A histidine sits amid the binding site on this target, the KANL3/Tex30 alpha/beta hydrolase-like domain-containing protein from Acidobacteriota, with glycine-rich loops and a lysine-bearing helix nearby. The binder is a 91-residue minibinder. All structures and outcomes here are computed predictions, unconfirmed by experiment.

Target: MQSSSDTSPLRTIETLRGPAGRLEALLNAGQPDAPYAALVCHPHPLGGGTMHNKVVYHTAKAFQSLGLPVLRFNFRGTGLSEGEHDHGRGEQDDVRAALDWLQNEFSRPILFAGFSFGSFVGLRVCCGDARVRGLVGLGLPVHAEGRDYSYEFLRECPQPKLFISGTRDQYGPQEQVTAVIANAKPPAELVWIEDADHFFVGKLDQVRDAIAEWTNANFF

Starting binder: MATAEEVIQQFPEEFQERARERVKRLSKNGTVPETMLLYFLAAKERGKGVAAHANMFLNYYDDDDEDDDGKERVSLEDLLKTLLTILRELQ

Structure prediction before any mutation:
Amino acid sequence: MQSSSDTSPLRTIETLRGPAGRLEALLNAGQPDAPYAALVCHPHPLGGGTMHNKVVYHTAKAFQSLGLPVLRFNFRGTGLSEGEHDHGRGEQDDVRAALDWLQNEFSRPILFAGFSFGSFVGLRVCCGDARVRGLVGLGLPVHAEGRDYSYEFLRECPQPKLFISGTRDQYGPQEQVTAVIANAKPPAELVWIEDADHFFVGKLDQVRDAIAEWTNANFF
Amino acid sequence: MATAEEVIQQFPEEFQERARERVKRLSKNGTVPETMLLYFLAAKERGKGVAAHANMFLNYYDDDDEDDDGKERVSLEDLLKTLLTILRELQ
């Protein structure tokens, strides 16, 4: 039995700041010699999304199962983070701040994953950031009430990419998500979770396993 | 607990069955992370609606997680009383 009262695998991070102020964050511990660090972004805060979302949690666990330290954070105006929601504009700077924090803390290349809104915002930033070596998009939204999502930037995105979506996801219909990924610069892999809705209810083990398997195959 | 059904009745109908199951699971321990309570309060201050609160309640990761870092916990009853007050004010 291991006593780990002083080495908790989950740690609150007080030092992450973006242009809008302090961002609430959690770090799952990794192994000292981990070759990458990971960042996971949460779904839309107006729909109740936070870094404690179950999809975000299981994504973090997938990376942690491979020994990686994993940062989750709340975007501006979410949870206890300062600032106000900025509809995907200022949130891009929050992603940049998180990438800077990880680089300063670990000095390792980064693997990125995002769920829903978090995939949209984070992929746009991470595709243009040389520190990020691999990308995971979960529940990629194509259309939702009152909002269209454009992924033209994926055409020139060089990093290996994994996309995971549910076959019953109303915000990412199968035909439209397939078309988006078909126009992405290779390598890009698309995995369908049969009968899964947008939140992957009842299917999160399959999502976690798919992330871990792809990550292991491409980066270990 | 009497408060739980009052909260659930405030949720959109499509969420109510999942909410009953989640309350049943949470009641086995009777406590939840204080962070969950703080998030409901923050969401209220930011004008989030009933559906956002219901989604936060349903999709916050729960009690099977060994990653609990020893943060403070509050009673499920206190969480539900606070949430009920918030939901009633949003109508």

Mutations are always in the binder. Each design is made from, and compared with, the working design, meaning the best so far.

Problem: Binder T35 grazes target E24 and H52, and binder L58 grazes target K54. Should I expect T35V+L58K to leave binding intact, or change it?

Solution: Expect a change, much for the worse. No reliable pose emerges, so contacts cannot explain it, though the new lysine might repel target K54.

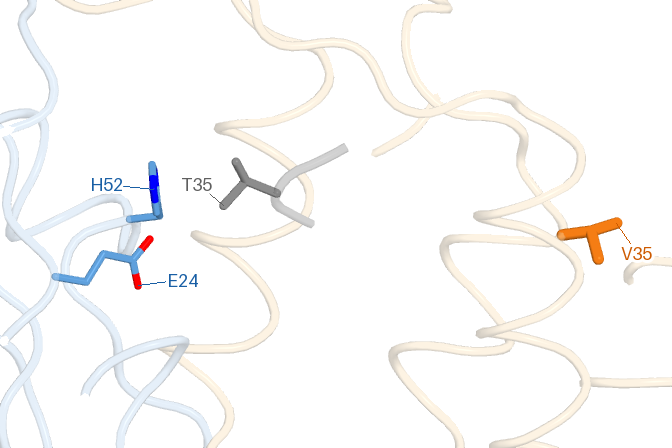
T35V overlaid on the earlier pose by target E24 and H52, with the old side chain gray, the new orange and target residues blue. Throughout, dashed lines are the polar contacts of just the one model drawn; the description keeps to bonds found in a majority of the models.

Problem: Binder loop residue Y61 lies against target K54 and Y57, while binder K71 hydrogen-bonds to target T12. Does Y61L+K71L disrupt association?

Solution: Yes, predicted association weakens. L61 keeps a backbone bond to target H52 but leaves K54, and L71 trades its hydrogen bond for contact with target L10. Either loss could matter.

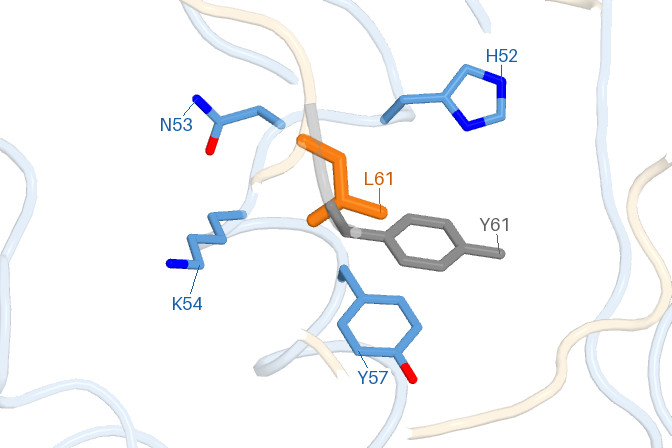
Y61L beside target H52, K54 and Y57.

Problem: Binder R22 sits near the like-charged target K54. Y39, on binder helix 3, hydrogen-bonds to target E24 and N74 and nestles against T50, H52, G79 and L80. Does R22Q+Y39D damage binding?

Solution: It does; predicted binding suffers. Q22 gains a hydrogen bond to target K54, but D39 loses the ring's contacts and brings negative charge near target E24, probably outweighing that gain.

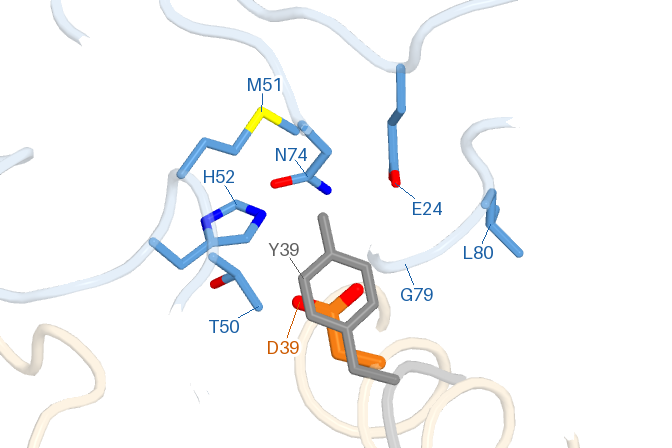
Y39D among target E24, N74 and L80.

Problem: Imagine Y39R+D67E, replacing that same tyrosine and a loop aspartate that touches target L10, N28 and K61. How would affinity compare?

Solution: Predicted affinity is far lower. The pose shifts, with R39 and E67 forming salt bridges to target E24 and R72 respectively. Charge pairing apparently cannot replace the original fit.

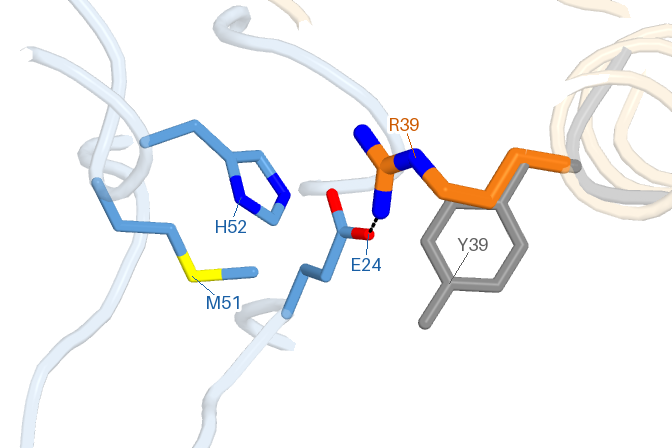
Y39R by target E24 and H52, with the old binder overlaid on the new pose.

Problem: Binder R46 hydrogen-bonds to the target backbone at G77, G79 and S81, and binder Y60 to target H52. Should I expect R46E+Y60Q to change binding?

Solution: Expect it to stay about intact. E46 loses the backbone bonds, while Q60 bonds to target T50 and rests against H52 and N53. A loss and a gain may cancel.

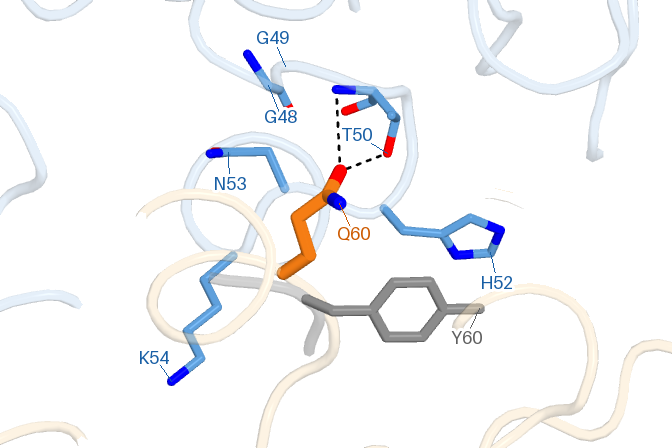
Y60Q near target T50, H52 and N53.

Problem: R46K+D62L replaces that backbone-binding arginine and a loop aspartate with no lasting target contact. Does it disrupt association?

Solution: No, modelled association is essentially unaffected. K46 still meets target G77 and bonds to the backbone of G83, so lysine seems an adequate substitute.

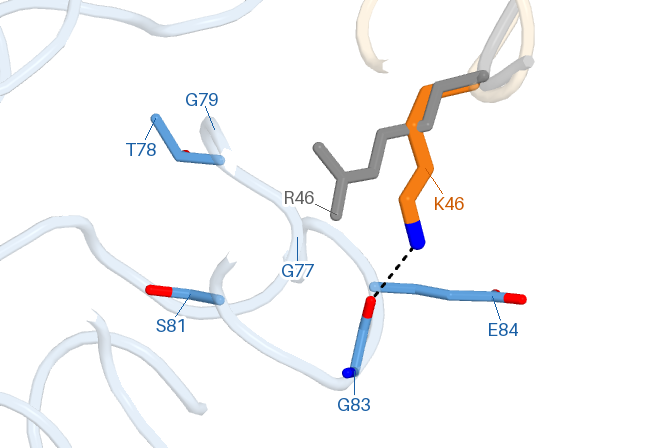
R46K alongside target G77, S81 and G83.

Problem: Binder Y39 bonds to target E24 and N74, and binder Y61 leans on target K54 and Y57. Does Y39N+Y61M damage binding?

Solution: It does; computed binding suffers. N39 only skims the tyrosine's partners, probably being too short, and M61 touches target H52 and Y57 but leaves K54. The starting binder remains the working design.

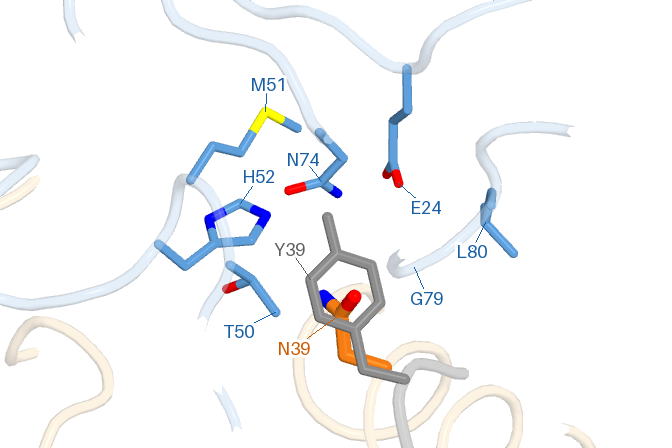
Y39N with target E24, H52 and N74.

Problem: Imagine Y61F+D64P, changing the tyrosine against target K54 and Y57 and a loop aspartate without a steady partner. How would affinity compare?

Solution: Predicted affinity is higher, and this becomes the working design. F61 keeps the tyrosine's contacts and P64 makes no stable ones, so contacts do not explain the gain. Proline may stiffen the loop.

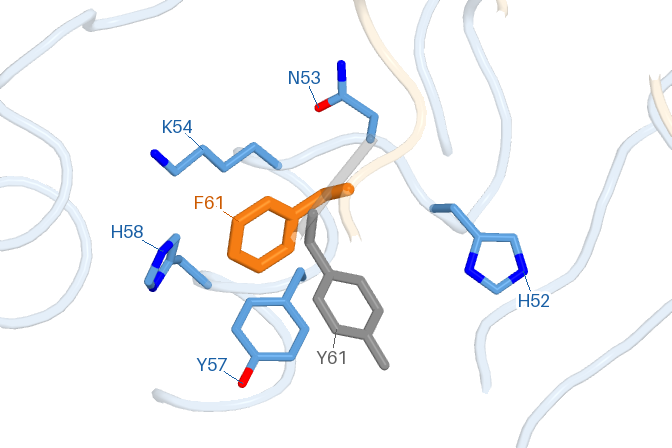
Y61F next to target H52, K54 and Y57.

Problem: Neither binder K48, in a loop, nor L58, on helix 4, now holds a steady target contact. Should I expect K48R+L58I to change binding?

Solution: Expect a change for the better; both mutations carry forward. R48 lies against target L46 and bonds to the G77 backbone, while I58's backbone bonds to target K54. Arginine's reach and hydrogen-bond donors plausibly suit exposed loop carbonyls, though either mutation could contribute.

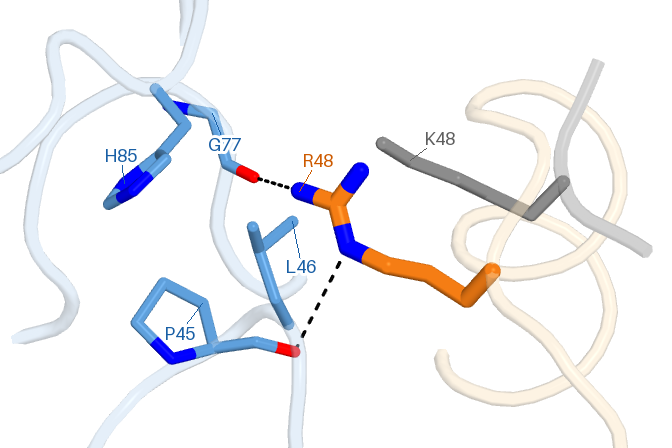
K48R among target P45, L46 and G77.

Problem: Binder R18, on helix 2, brushes target D197, F199 and V201, and binder Y60 rests on target H52. Does R18K+Y60H disrupt association?

Solution: No, predicted association is promoted, and both join the working design. K18 forms a salt bridge with target D197. H60 bonds to target G48 and T50 and fits against G49, H52 and N53, suggesting that a smaller polar ring suits this loop. The credit cannot be divided.

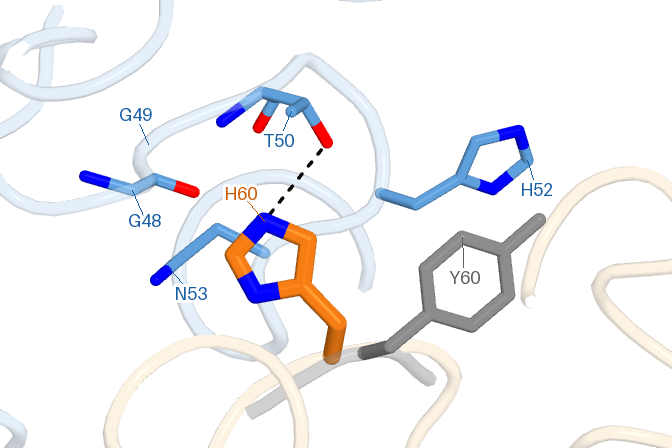
Y60H beside target G48, T50 and H52.

Problem: Binder Y39 retains its network around target E24 and N74. Binder D67 now bonds to target H52, touches Y57 and pairs with R72. Does Y39H+D67L damage binding?

Solution: It does; modelled binding suffers. H39 keeps target E24, G79 and L80 but loses N74, T50 and H52, and L67 finds no stable partner. Both losses probably count.

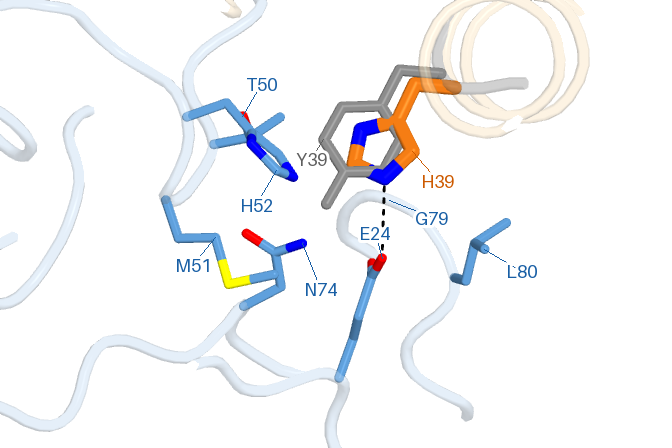
Y39H near target E24, N74 and L80.

Problem: Binder N55 bonds to the target G47 backbone and touches F199, while binder H60 holds the loop around target T50. How would affinity compare with N55M+H60Q?

Solution: Predicted affinity is comparable, and the working design stands. M55 rests on target G47, and Q60 bonds to target G48, T50 and N53, apparently filling histidine's role.

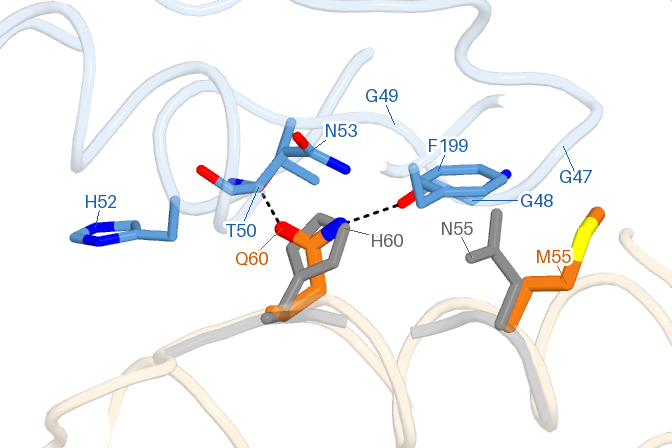
N55M+H60Q with target G47, T50, N53 and F199.

Problem: Binder H60 bonds to target G48 and T50, and binder loop residue E66 to target Y57 and K61. Should I expect H60Q+E66D to change binding?

Solution: Expect little change; neither is kept. Q60 preserves bonding to target T50, and D66 keeps both the hydrogen bond to target Y57 and the salt bridge to K61. Similar chemistry likely explains the tolerance.

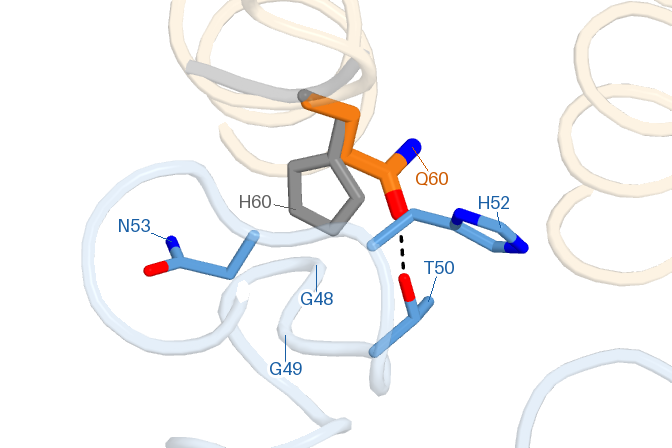
H60Q by target T50 and H52.

Problem: Binder D62 now touches target K54 and bonds to H58, while binder D67 engages target H52, Y57 and R72. Does D62Q+D67L disrupt association?

Solution: Yes, computed association is disrupted. Q62 retains only target K54, L67 disengages, and binder E66 loses its salt bridge. Removing acids probably weakens the loop's match to this positively charged surface.

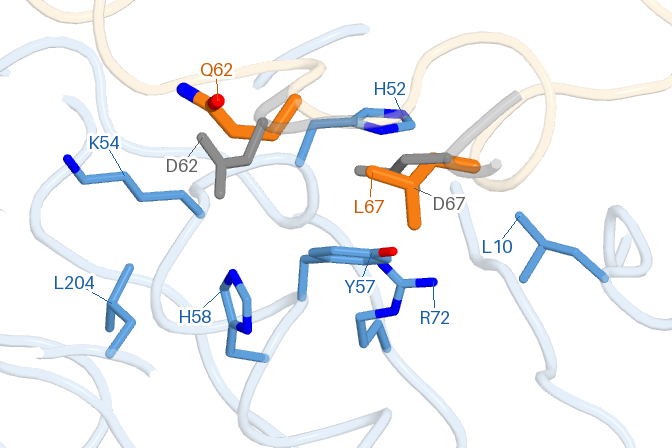
D62Q+D67L among target H52, K54, H58 and R72.

Problem: Binder A52, on helix 4, sits against target G47, and binder E66 bonds to target Y57 and K61. Does A52N+E66F damage binding?

Solution: It does; predicted binding suffers badly. N52 bonds to the target backbone at P45 and L46, and F66 moves to target H52, but binder K18, R48 and N59 lose polar contacts. The lost acid, crowding at position 52, or both may be responsible.

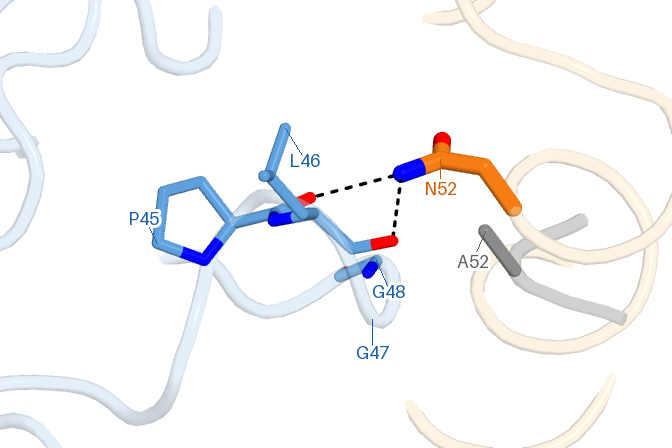
A52N against target P45, L46 and G47.

Problem: Imagine T35R+D67L, altering a threonine that skims target E24 and H52 and the aspartate paired with target R72. How would affinity compare?

Solution: Predicted affinity is lower. R35 gains a salt bridge to target E24 and contact with L80, but L67 merely touches target H52. Every design containing D67L fares worse, which implicates the lost aspartate without isolating it.

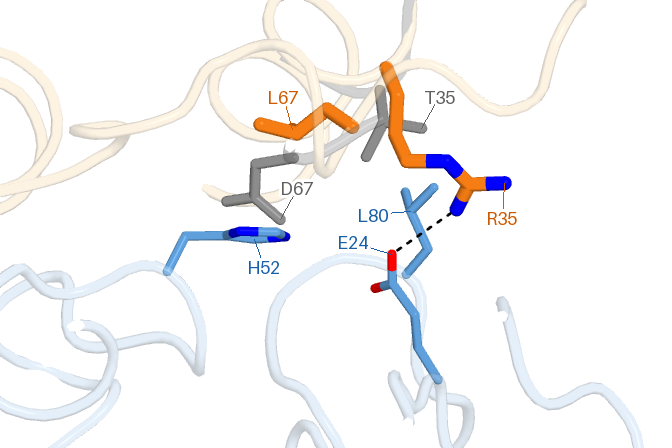
T35R+D67L near target E24, H52 and L80, with the old binder overlaid on the new pose.

Problem: Binder R48 bonds to the target backbone at P45 and G77 and lies along L46; binder F61 rests on target H52. Should I expect R48M+F61L to change binding?

Solution: Expect a large change for the worse. M48 still touches target L46, but its side chain cannot donate hydrogen bonds. L61 keeps its backbone bond while its side chain moves to target Y57. Losing arginine's bonds is a plausible cause, as is losing the ring.

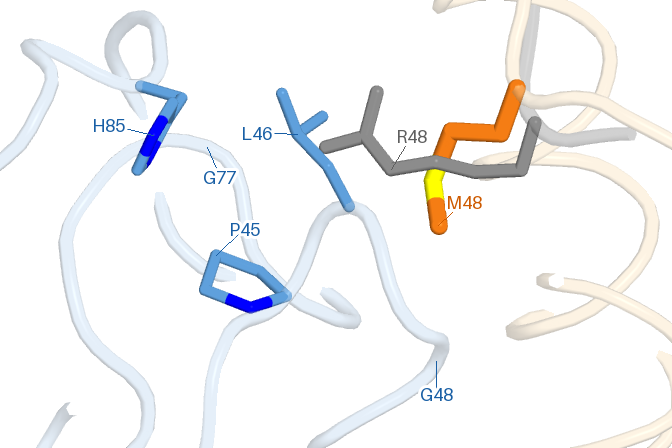
R48M beside target P45, L46 and G77.

Problem: R48E+D62S replaces that same arginine and the aspartate contacting target K54 and H58. Does it disrupt association?

Solution: Yes, predicted association is severely disrupted. Without a trustworthy pose there are no contacts to read, but glutamate would be a poor partner for backbone carbonyls.

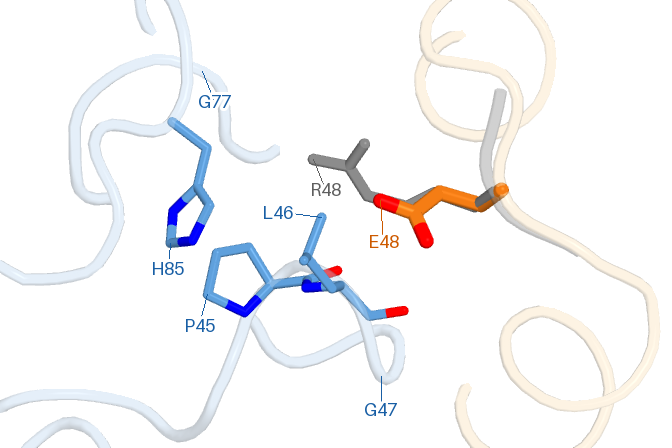
R48E overlaid on the earlier pose by target P45, L46 and G77.

The best design overall is the working design carrying R18K+K48R+L58I+Y60H+Y61F+D64P. It is predicted to bind far better than the start, with a confidently modelled interface.

Final binder: MATAEEVIQQFPEEFQEKARERVKRLSKNGTVPETMLLYFLAAKERGRGVAAHANMFINHFDDPDEDDDGKERVSLEDLLKTLLTILRELQ

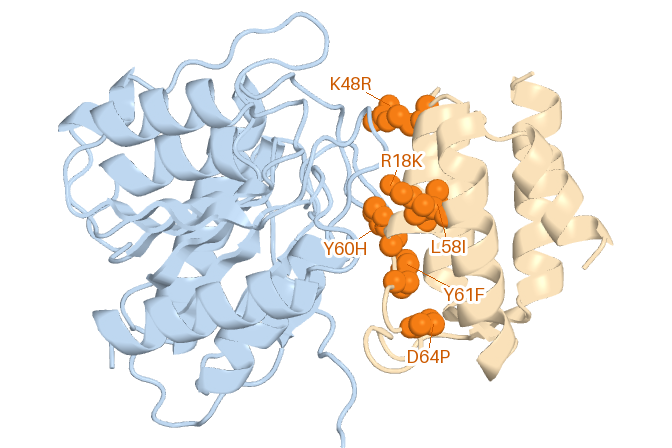
The final complex, with the target pale blue, the binder pale orange and side chains that differ from the start as orange spheres.

The predictions favor a binder that offers hydrogen-bond donors to the target's glycine-rich loops and acids to its basic patch, although paired mutations make each assignment an inference. Binder position 39 appears to need tyrosine, which spans target E24, N74 and L80. Arginine suits position 48, reaching the target backbone at P45 and G77, and histidine or glutamine suits position 60, beside target T50. Position 46 is more forgiving.

Along the binder's long loop, the predictions favor an aromatic ring at 61, either acid at 66 for target K61, and aspartate at 67 for target R72 and H52. Lysine at 18, isoleucine at 58 and proline at 64 each accompany a gain. The predictions argue against shrinking or charging position 39, removing the donors at 48, or putting hydrophobic residues at 66 and 67, even when the design gains a new bond elsewhere.